# Designing a minibinder against a DUF4806 domain-containing protein

The surface our binder covers is mainly one face of a long helix, where a stripe of leucines and isoleucines runs between charged and polar side chains. It belongs to our target, a DUF4806 domain-containing protein from the obscura group.

Here is the target: MAFATRKKEDPLSSNDDEILQIKIIELQDKLDDILSNQDLIITLLSQVNPLPNINGPLTEPTEIRTEYFPVREQQELEKLDSELANPGNSFIPMMKRILRPEGIIQPLKDSIPKIFGEEIIMGFNFDGVNHKQPFRQFKNINRTIYEIQKRSGYTEADYIADIRITFHTLKRRYHKRKHDVKRRSKLNKFFD

And here is the starting binder, with 63 residues and three helices: DEYYMNAREFEAFIAYLHRLDPALEETFDEIRELFREYGADPRANHKIYQHLLWIQRRLEARQ

Predicted starting complex, target first:
Amino acid sequence: MAFATRKKEDPLSSNDDEILQIKIIELQDKLDDILSNQDLIITLLSQVNPLPNINGPLTEPTEIRTEYFPVREQQELEKLDSELANPGNSFIPMMKRILRPEGIIQPLKDSIPKIFGEEIIMGFNFDGVNHKQPFRQFKNINRTIYEIQKRSGYTEADYIADIRITFHTLKRRYHKRKHDVKRRSKLNKFFD
Amino acid sequence: DEYYMNAREFEAFIAYLHRLDPALEETFDEIRELFREYGADPRANHKIYQHLLWIQRRLEARQ
């Protein structure tokens, strides 16, 4: 019950802020070591006790889990938007598990790619400028995402700013990936 | 932009991460110490939230 806390004025001096940042970096370094050791142990166990070989028919993934997301084509977007208008649809709970797992807000740049594939991200922006399709047309999709992301002080204007930045960020990420793949392919052909 | 976790939200985040890797209990105890000491300050609270997101990304990539 008792916090060893500061008084309620601004408790973080610039020195305290630096101390916190150093402690966080130290924890990140420790975690990297822990995860690396876990990976080594898993690798060694696989050499002694190889994982069961599960062939295609035995996996039957269609019976266990079917992932509807990410959607990749405009027709799928239109269908999703229509379905989100229906009471009791199963898509709102699915989107909530992606956008806000266990009630935990996720940055849209991390969660949006799990709902909308690269084809959608590259073909749309919010306003529909520069020969792109307007993402704002999907009123139920935008309403659903906003309502899941909503928290104290978070307005619709904040959402619109976030989704615009998210599309921009993801497009830059995909362009960089394509450039890196193209450069690697040229290097491979050079050494052939 | 800035996000403040109350104590219930913080513990829910920790519980989620613990389910992803139950062997990390000591790591989570150290983060609880940071939250106890600094978590009342909004900027520090947000830095701890960002640290938890960083952990989440690492753990989810391994699933």

At the start, the binder's second and third helices lie along that stripe, while its first helix and a few other residues reach a second patch around target Ile104. Every structure and change in binding described here is a computational prediction rather than an observation. Each trial edits the best binder so far, which we call the parent, and is compared with it.

Trial 1. We begin with Ile55Lys and Arg57Tyr, both in the third helix. Ile55 rests on target Leu31, and Arg57 forms a salt bridge with target Asp110 while lying near the like charge of target Lys109. The pair is predicted to be very harmful, and the parent stays. No reliable bound arrangement emerges. Pushing a charge into the hydrophobic stripe is a plausible cause, though the lost salt bridge may also count.

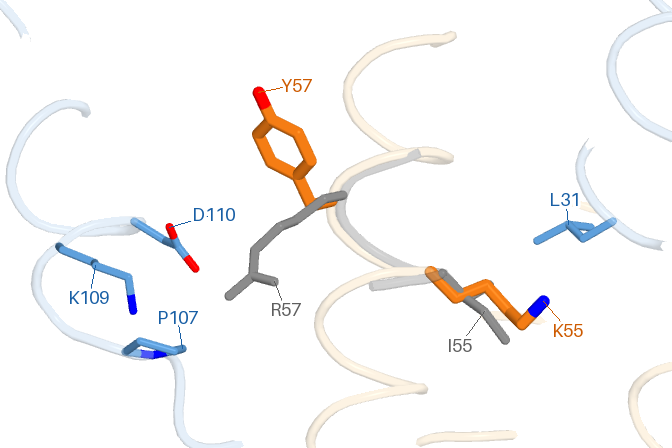
Ile55Lys and Arg57Tyr on the parent's pose near target Leu31, Lys109 and Asp110, with old side chains gray, new ones orange and target residues blue. Dashes in these pictures mark polar contacts in a single prediction; some don't hold up in repeat predictions, and the text doesn't count them.

Trial 2. Next come Ala12Pro and Asp21Tyr. Ala12, in the first helix, grazes target Glu102 and Ile104, and Asp21, in a loop, hydrogen-bonds to target Gln38. This variant is predicted to bind far worse and is dropped. It cannot be placed on the target with confidence. Proline may disrupt the helix, and tyrosine may be too bulky to replace a short polar link.

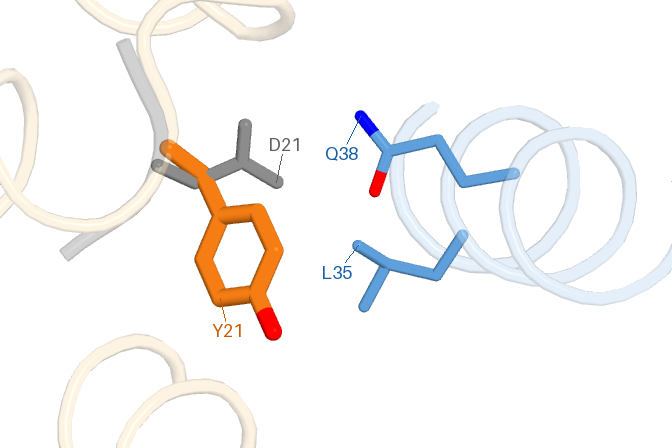
Asp21Tyr on the parent's pose, beside target Leu35 and Gln38.

Trial 3. Now take Glu37Lys and Leu59Glu. Glu37, in the second helix, pairs with target Lys23, while Leu59, in the third, lies against target Leu35. The edits are predicted to destabilize the complex severely, so we keep the parent. With no dependable structure, we can only infer why: one sets two positive charges face to face, and the other brings an acid to a hydrophobic spot.

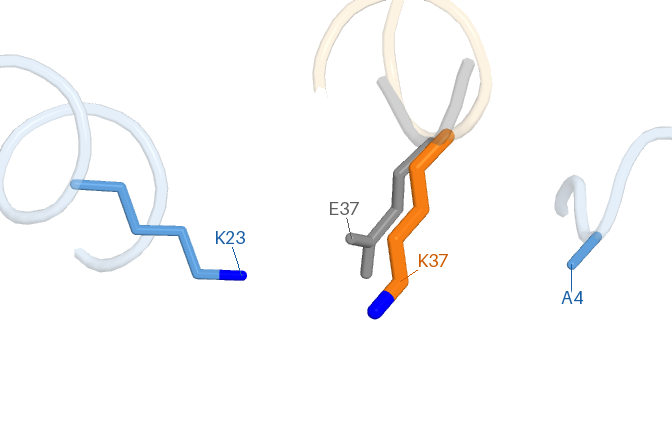
Glu37Lys on the parent's pose, with target Ala4 and Lys23.

Trial 4. Glu2Leu changes a loop residue near the binder's amino terminus that has no lasting contact with the target. It is predicted to be harmless, without a gain, and is not kept. Leucine finds no partner either, which probably explains the indifference. Elsewhere, binder Tyr16 loses touch with target Ile104 at no apparent cost.

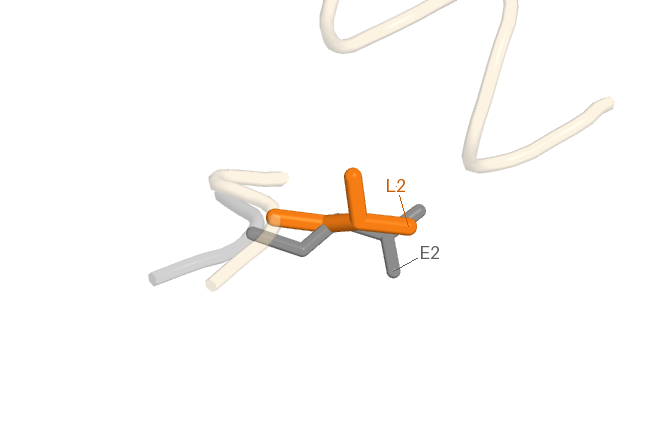
Glu2Leu, with no target residue near enough to draw.

Trial 5. Here we pair Leu24Ile with Arg62Ile. Leu24 sits in a loop against target Leu31 and Ile34. Arg62, late in the third helix, leans on target Leu35, hydrogen-bonds to Gln38 and forms a salt bridge with Asp39. Predicted binding is far worse, and the parent stands. The variant has no convincing pose. Isoleucine cannot supply arginine's polar bonds, and its branching may fit poorly at position 24, so either edit could be responsible.

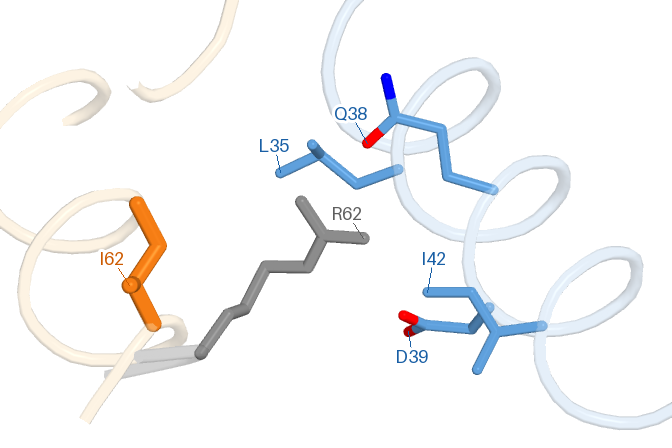
Arg62Ile on the parent's pose, with target Leu35, Gln38, Asp39 and Ile42.

Trial 6. Tyr49Leu replaces a third-helix residue that hydrogen-bonds to the backbone of target Ile105. The edit is predicted to be harmful and is set aside. Leucine makes no persistent contact, the binder shifts, and its Tyr3, Phe13 and Tyr16 lose contacts with the second patch. The tyrosine may therefore help hold this parent in position.

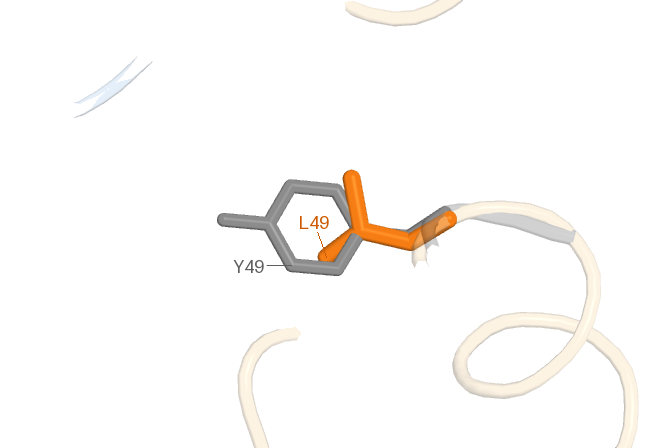
Tyr49Leu, with the parent laid onto the new pose and no target residue in range.

Trial 7. Consider Thr27Tyr with His51Leu. Thr27, in the second helix, only brushes target Ile34, and His51, in the third, lies on target Ile24 and Gln28. Together they are predicted to stabilize the complex, and this becomes the parent. The new tyrosine spreads across target Leu27, Lys30, Leu31 and Ile34, while the leucine touches target Gln28. Nearby contacts rearrange, with binder Trp54 reaching target Leu35 as binder Leu59 leaves it. Fuller coverage of the stripe is an attractive explanation, but we cannot divide the credit between the edits.

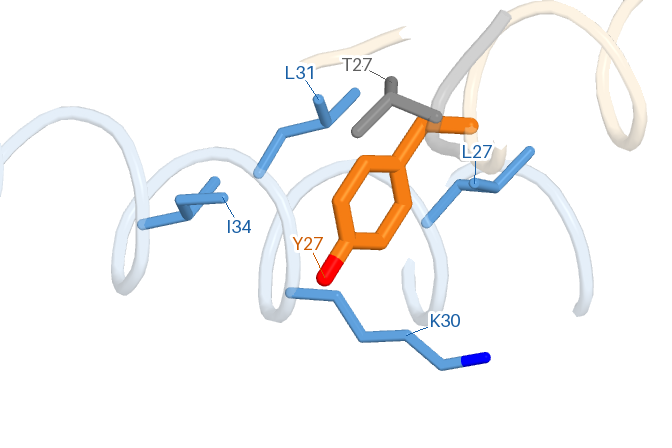
Thr27Tyr, with target Leu27, Lys30, Leu31 and Ile34.

Trial 8. Lys47Arg alters a third-helix residue that, in this parent, forms a salt bridge with target Asp17 and a hydrogen bond with target Gln21. Binding is predicted to stay about the same, so lysine remains. Arginine keeps the salt bridge without the hydrogen bond, suggesting that the charge matters more than the shape carrying it.

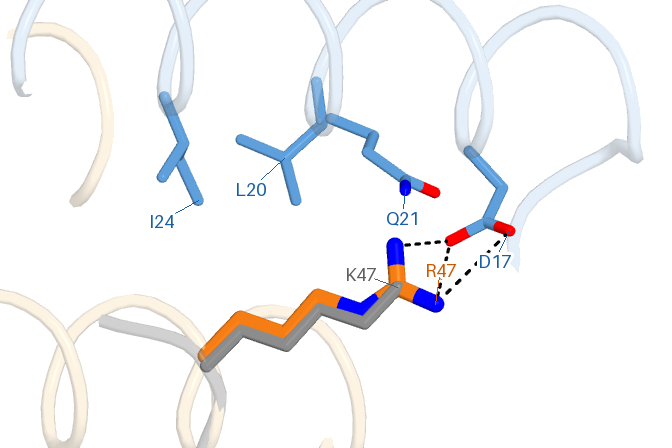
Lys47Arg, with target Asp17, Leu20, Gln21 and Ile24.

Trial 9. We turn to Ala40Gly and Trp54Phe. Ala40 is a loop residue with no regular partner, whereas Trp54, in the third helix, covers target Gln28, Leu31, Asp32 and Leu35. The combination is predicted to be harmless, and the parent is unchanged. Phenylalanine reaches only target Gln28 and Asp32, but binder Leu59 returns to target Leu35, perhaps compensating for the smaller ring.

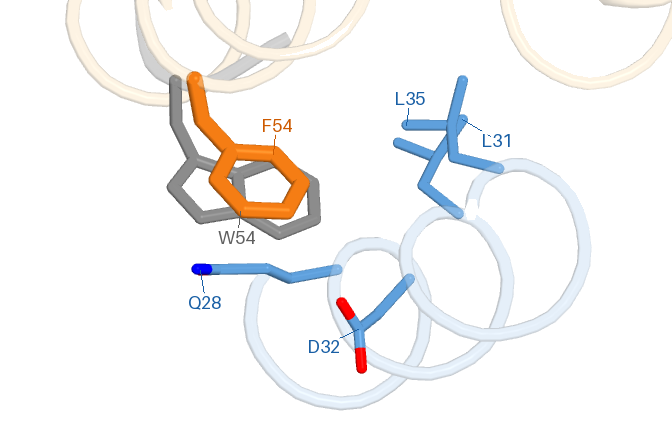
Trp54Phe, with target Gln28, Leu31, Asp32 and Leu35.

Trial 10. This trial combines Glu9Gln, Arg19Tyr and Trp54His. In the first helix, Glu9 and Arg19 form salt bridges with target Arg100 and Glu102, respectively, and Trp54 lies as just described. The predicted effect is neutral, and none is kept. Both bridges vanish, histidine touches only target Gln28, and the binder shifts, shedding more contacts with the second patch. Binder Leu51 picks up target Leu27, and binder Leu59 regains target Leu35. Either those gains offset the losses, or the lost contacts contribute little.

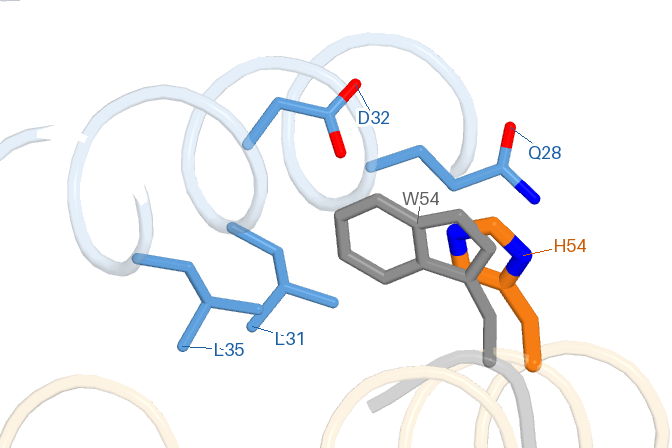
Trp54His, with target Gln28, Leu31, Asp32 and Leu35.

Trial 11. Ala40Gly now appears alone, at that loop position with no regular partner. It is predicted to be harmless, and we stay with alanine. Glycine makes no lasting contact either, and the loop seems to tolerate its flexibility. This suggests that the phenylalanine in trial 9 is also roughly neutral by itself.

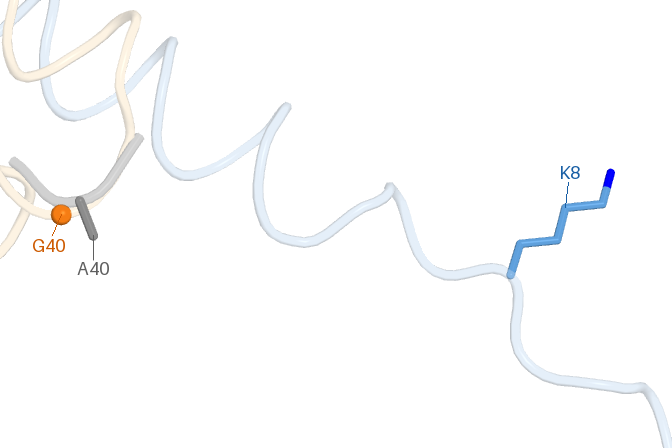
Ala40Gly, with target Lys8.

Trial 12. Gln56Arg replaces a third-helix residue that hydrogen-bonds to target Gln106. The variant is predicted to bind better and becomes the parent. Yet arginine has no consistent target partner, binder Tyr3 and Tyr49 let go of target Ile105, and binder Leu53 leaves target Pro107. The contacts do not explain this gain. They do caution us against blaming trial 6 solely on the lost hydrogen bond.

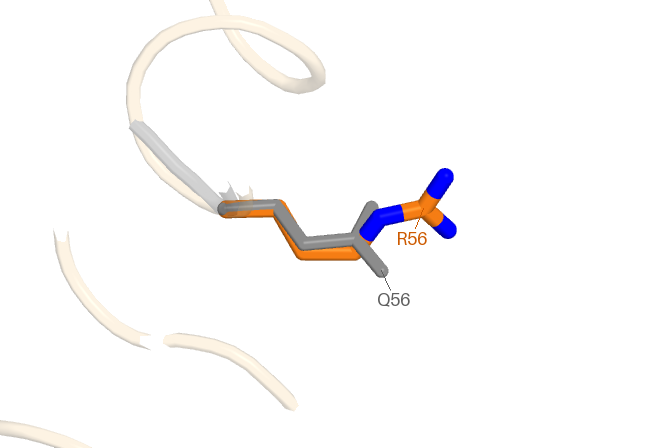
Gln56Arg, with the parent laid onto the new pose and no target residue in range.

Trial 13. Next are Leu24Met, Tyr27His and Asp41Met. Leu24 touches target Leu31, Ile34 and Leu35, and Tyr27 spans the stripe beside it. Asp41, in a loop, rests on target Leu12 and hydrogen-bonds to its backbone. The set is predicted to be very harmful and is discarded. No trustworthy pose remains. The smaller, more polar histidine may cover the stripe poorly, although either methionine could share the blame.

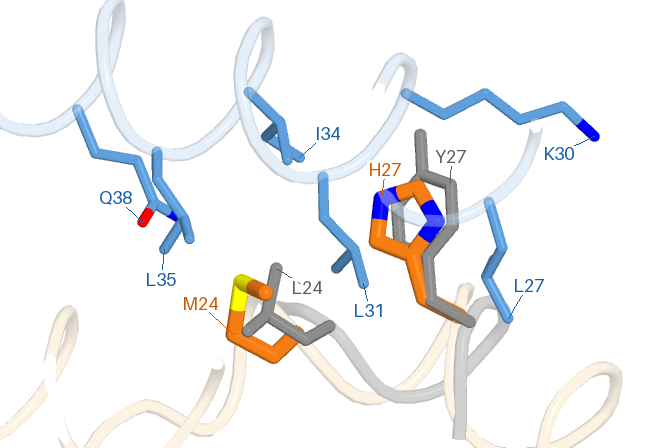
Tyr27His and Leu24Met on the parent's pose, with target Leu27, Leu31, Ile34 and Leu35.

Trial 14. Now we have Glu30Arg, Ala44Phe and Arg58Tyr. Glu30, in the second helix, touches target Leu27 and pairs with target Lys30. In the third helix, Ala44 skims target Leu12 and Leu20, while Arg58 pairs with target Asp32 and lies along target Leu35. The edits are predicted to destabilize the complex greatly, and the parent stays. The binder's placement becomes uncertain. Broken charge pairs and crowding by phenylalanine are both plausible causes.

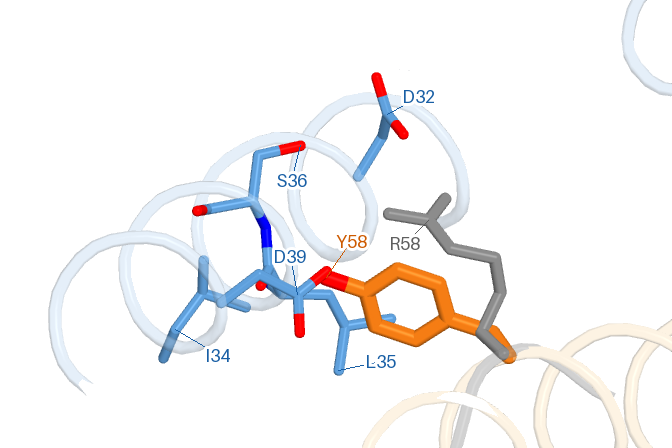
Arg58Tyr on the parent's pose, with target Asp32, Leu35 and Asp39.

Trial 15. Glu30Asn and Ala44Val revisit those same sites, joined by Lys47Ala, where the lysine pairs with target Asp17. This variant is predicted to bind far worse and is not carried forward. It too lacks a reliable pose. No charge is reversed here, so simply losing the salt bridges may be costly. Alternatively, position 44 may lack room for either valine or phenylalanine.

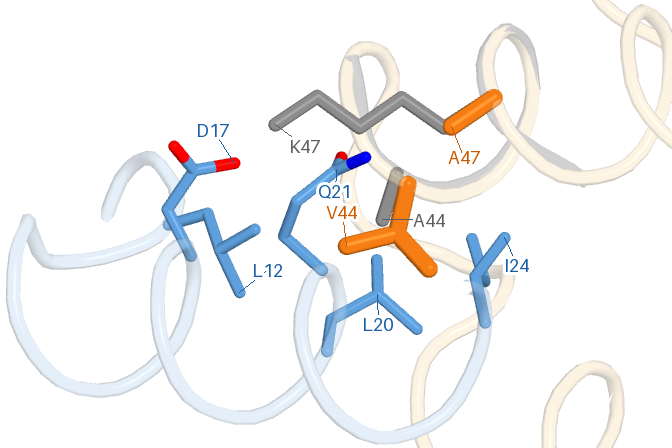
Lys47Ala and Ala44Val on the parent's pose, with target Leu12, Asp17 and Leu20.

Trial 16. Take Glu2Leu, Ala15Asp and Asp41Ser. Neither Glu2 nor the first helix's Ala15 has a steady target partner, while Asp41 touches target Leu12 and bonds to its backbone. The set is predicted to be helpful and becomes the parent. Serine keeps the contact without the hydrogen bond, and the other new residues stay unengaged. The binder shifts: its Arg43 reaches target Leu12 and its Tyr27 bonds to the backbone of target Leu27, while some contacts with target Asp32 and Leu35 lapse. Removing an acid near target Asp10 and Asp17 may help, but the serine is never tested alone.

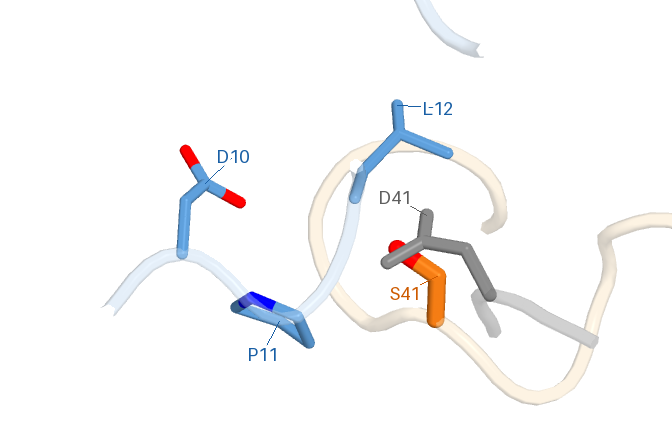
Asp41Ser, with target Asp10, Pro11 and Leu12.

That variant is the best overall and is predicted to bind far better than the start, with a confidently modelled interface. It carries Glu2Leu, Ala15Asp, Thr27Tyr, Asp41Ser, His51Leu and Gln56Arg.

Here is its sequence: DLYYMNAREFEAFIDYLHRLDPALEEYFDEIRELFREYGASPRANHKIYQLLLWIRRRLEARQ

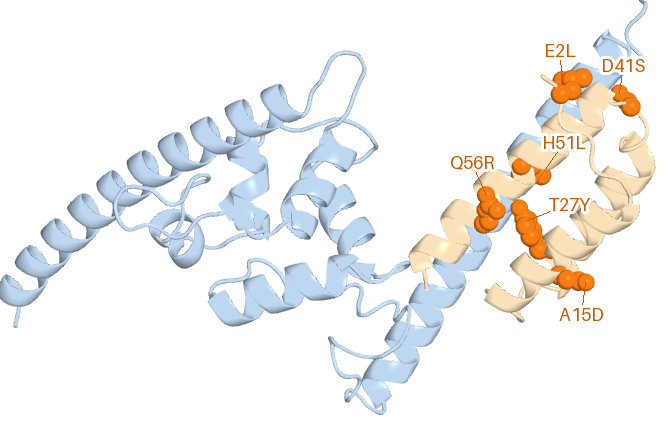
The final complex, with the target pale blue, the binder pale orange and side chains that differ from the start as orange spheres.

So what does this target want? The predictions favor hydrophobic cover along its helix from Leu20 to Leu35. Binder Leu24, Tyr27, Ile31, Leu34 and Tyr38 line one side, and Leu51, Trp54, Ile55 and Leu59 the other, with smaller rings tolerated at position 54. The second patch appears dispensable, since the final design has no steady contact there.

Around the stripe, the predictions favor complementary charges. Binder Glu30 and Glu37 meet target Lys30 and Lys23. Binder Arg43 meets target Asp10 and Asp17, and binder Lys47, Arg58 and Arg62 meet target Asp17, Asp32 and Asp39, respectively. The favored binder also has a short hydrogen-bonding residue at position 21, small residues at 41 and 44, and, for unexplained reasons, arginine at 56.

The predictions disfavor leucine at binder position 49. They also argue against charges aimed at the stripe, loss of the flanking salt bridges, bulk at position 44 and proline in a helix, though those warnings rest on edits made in combination.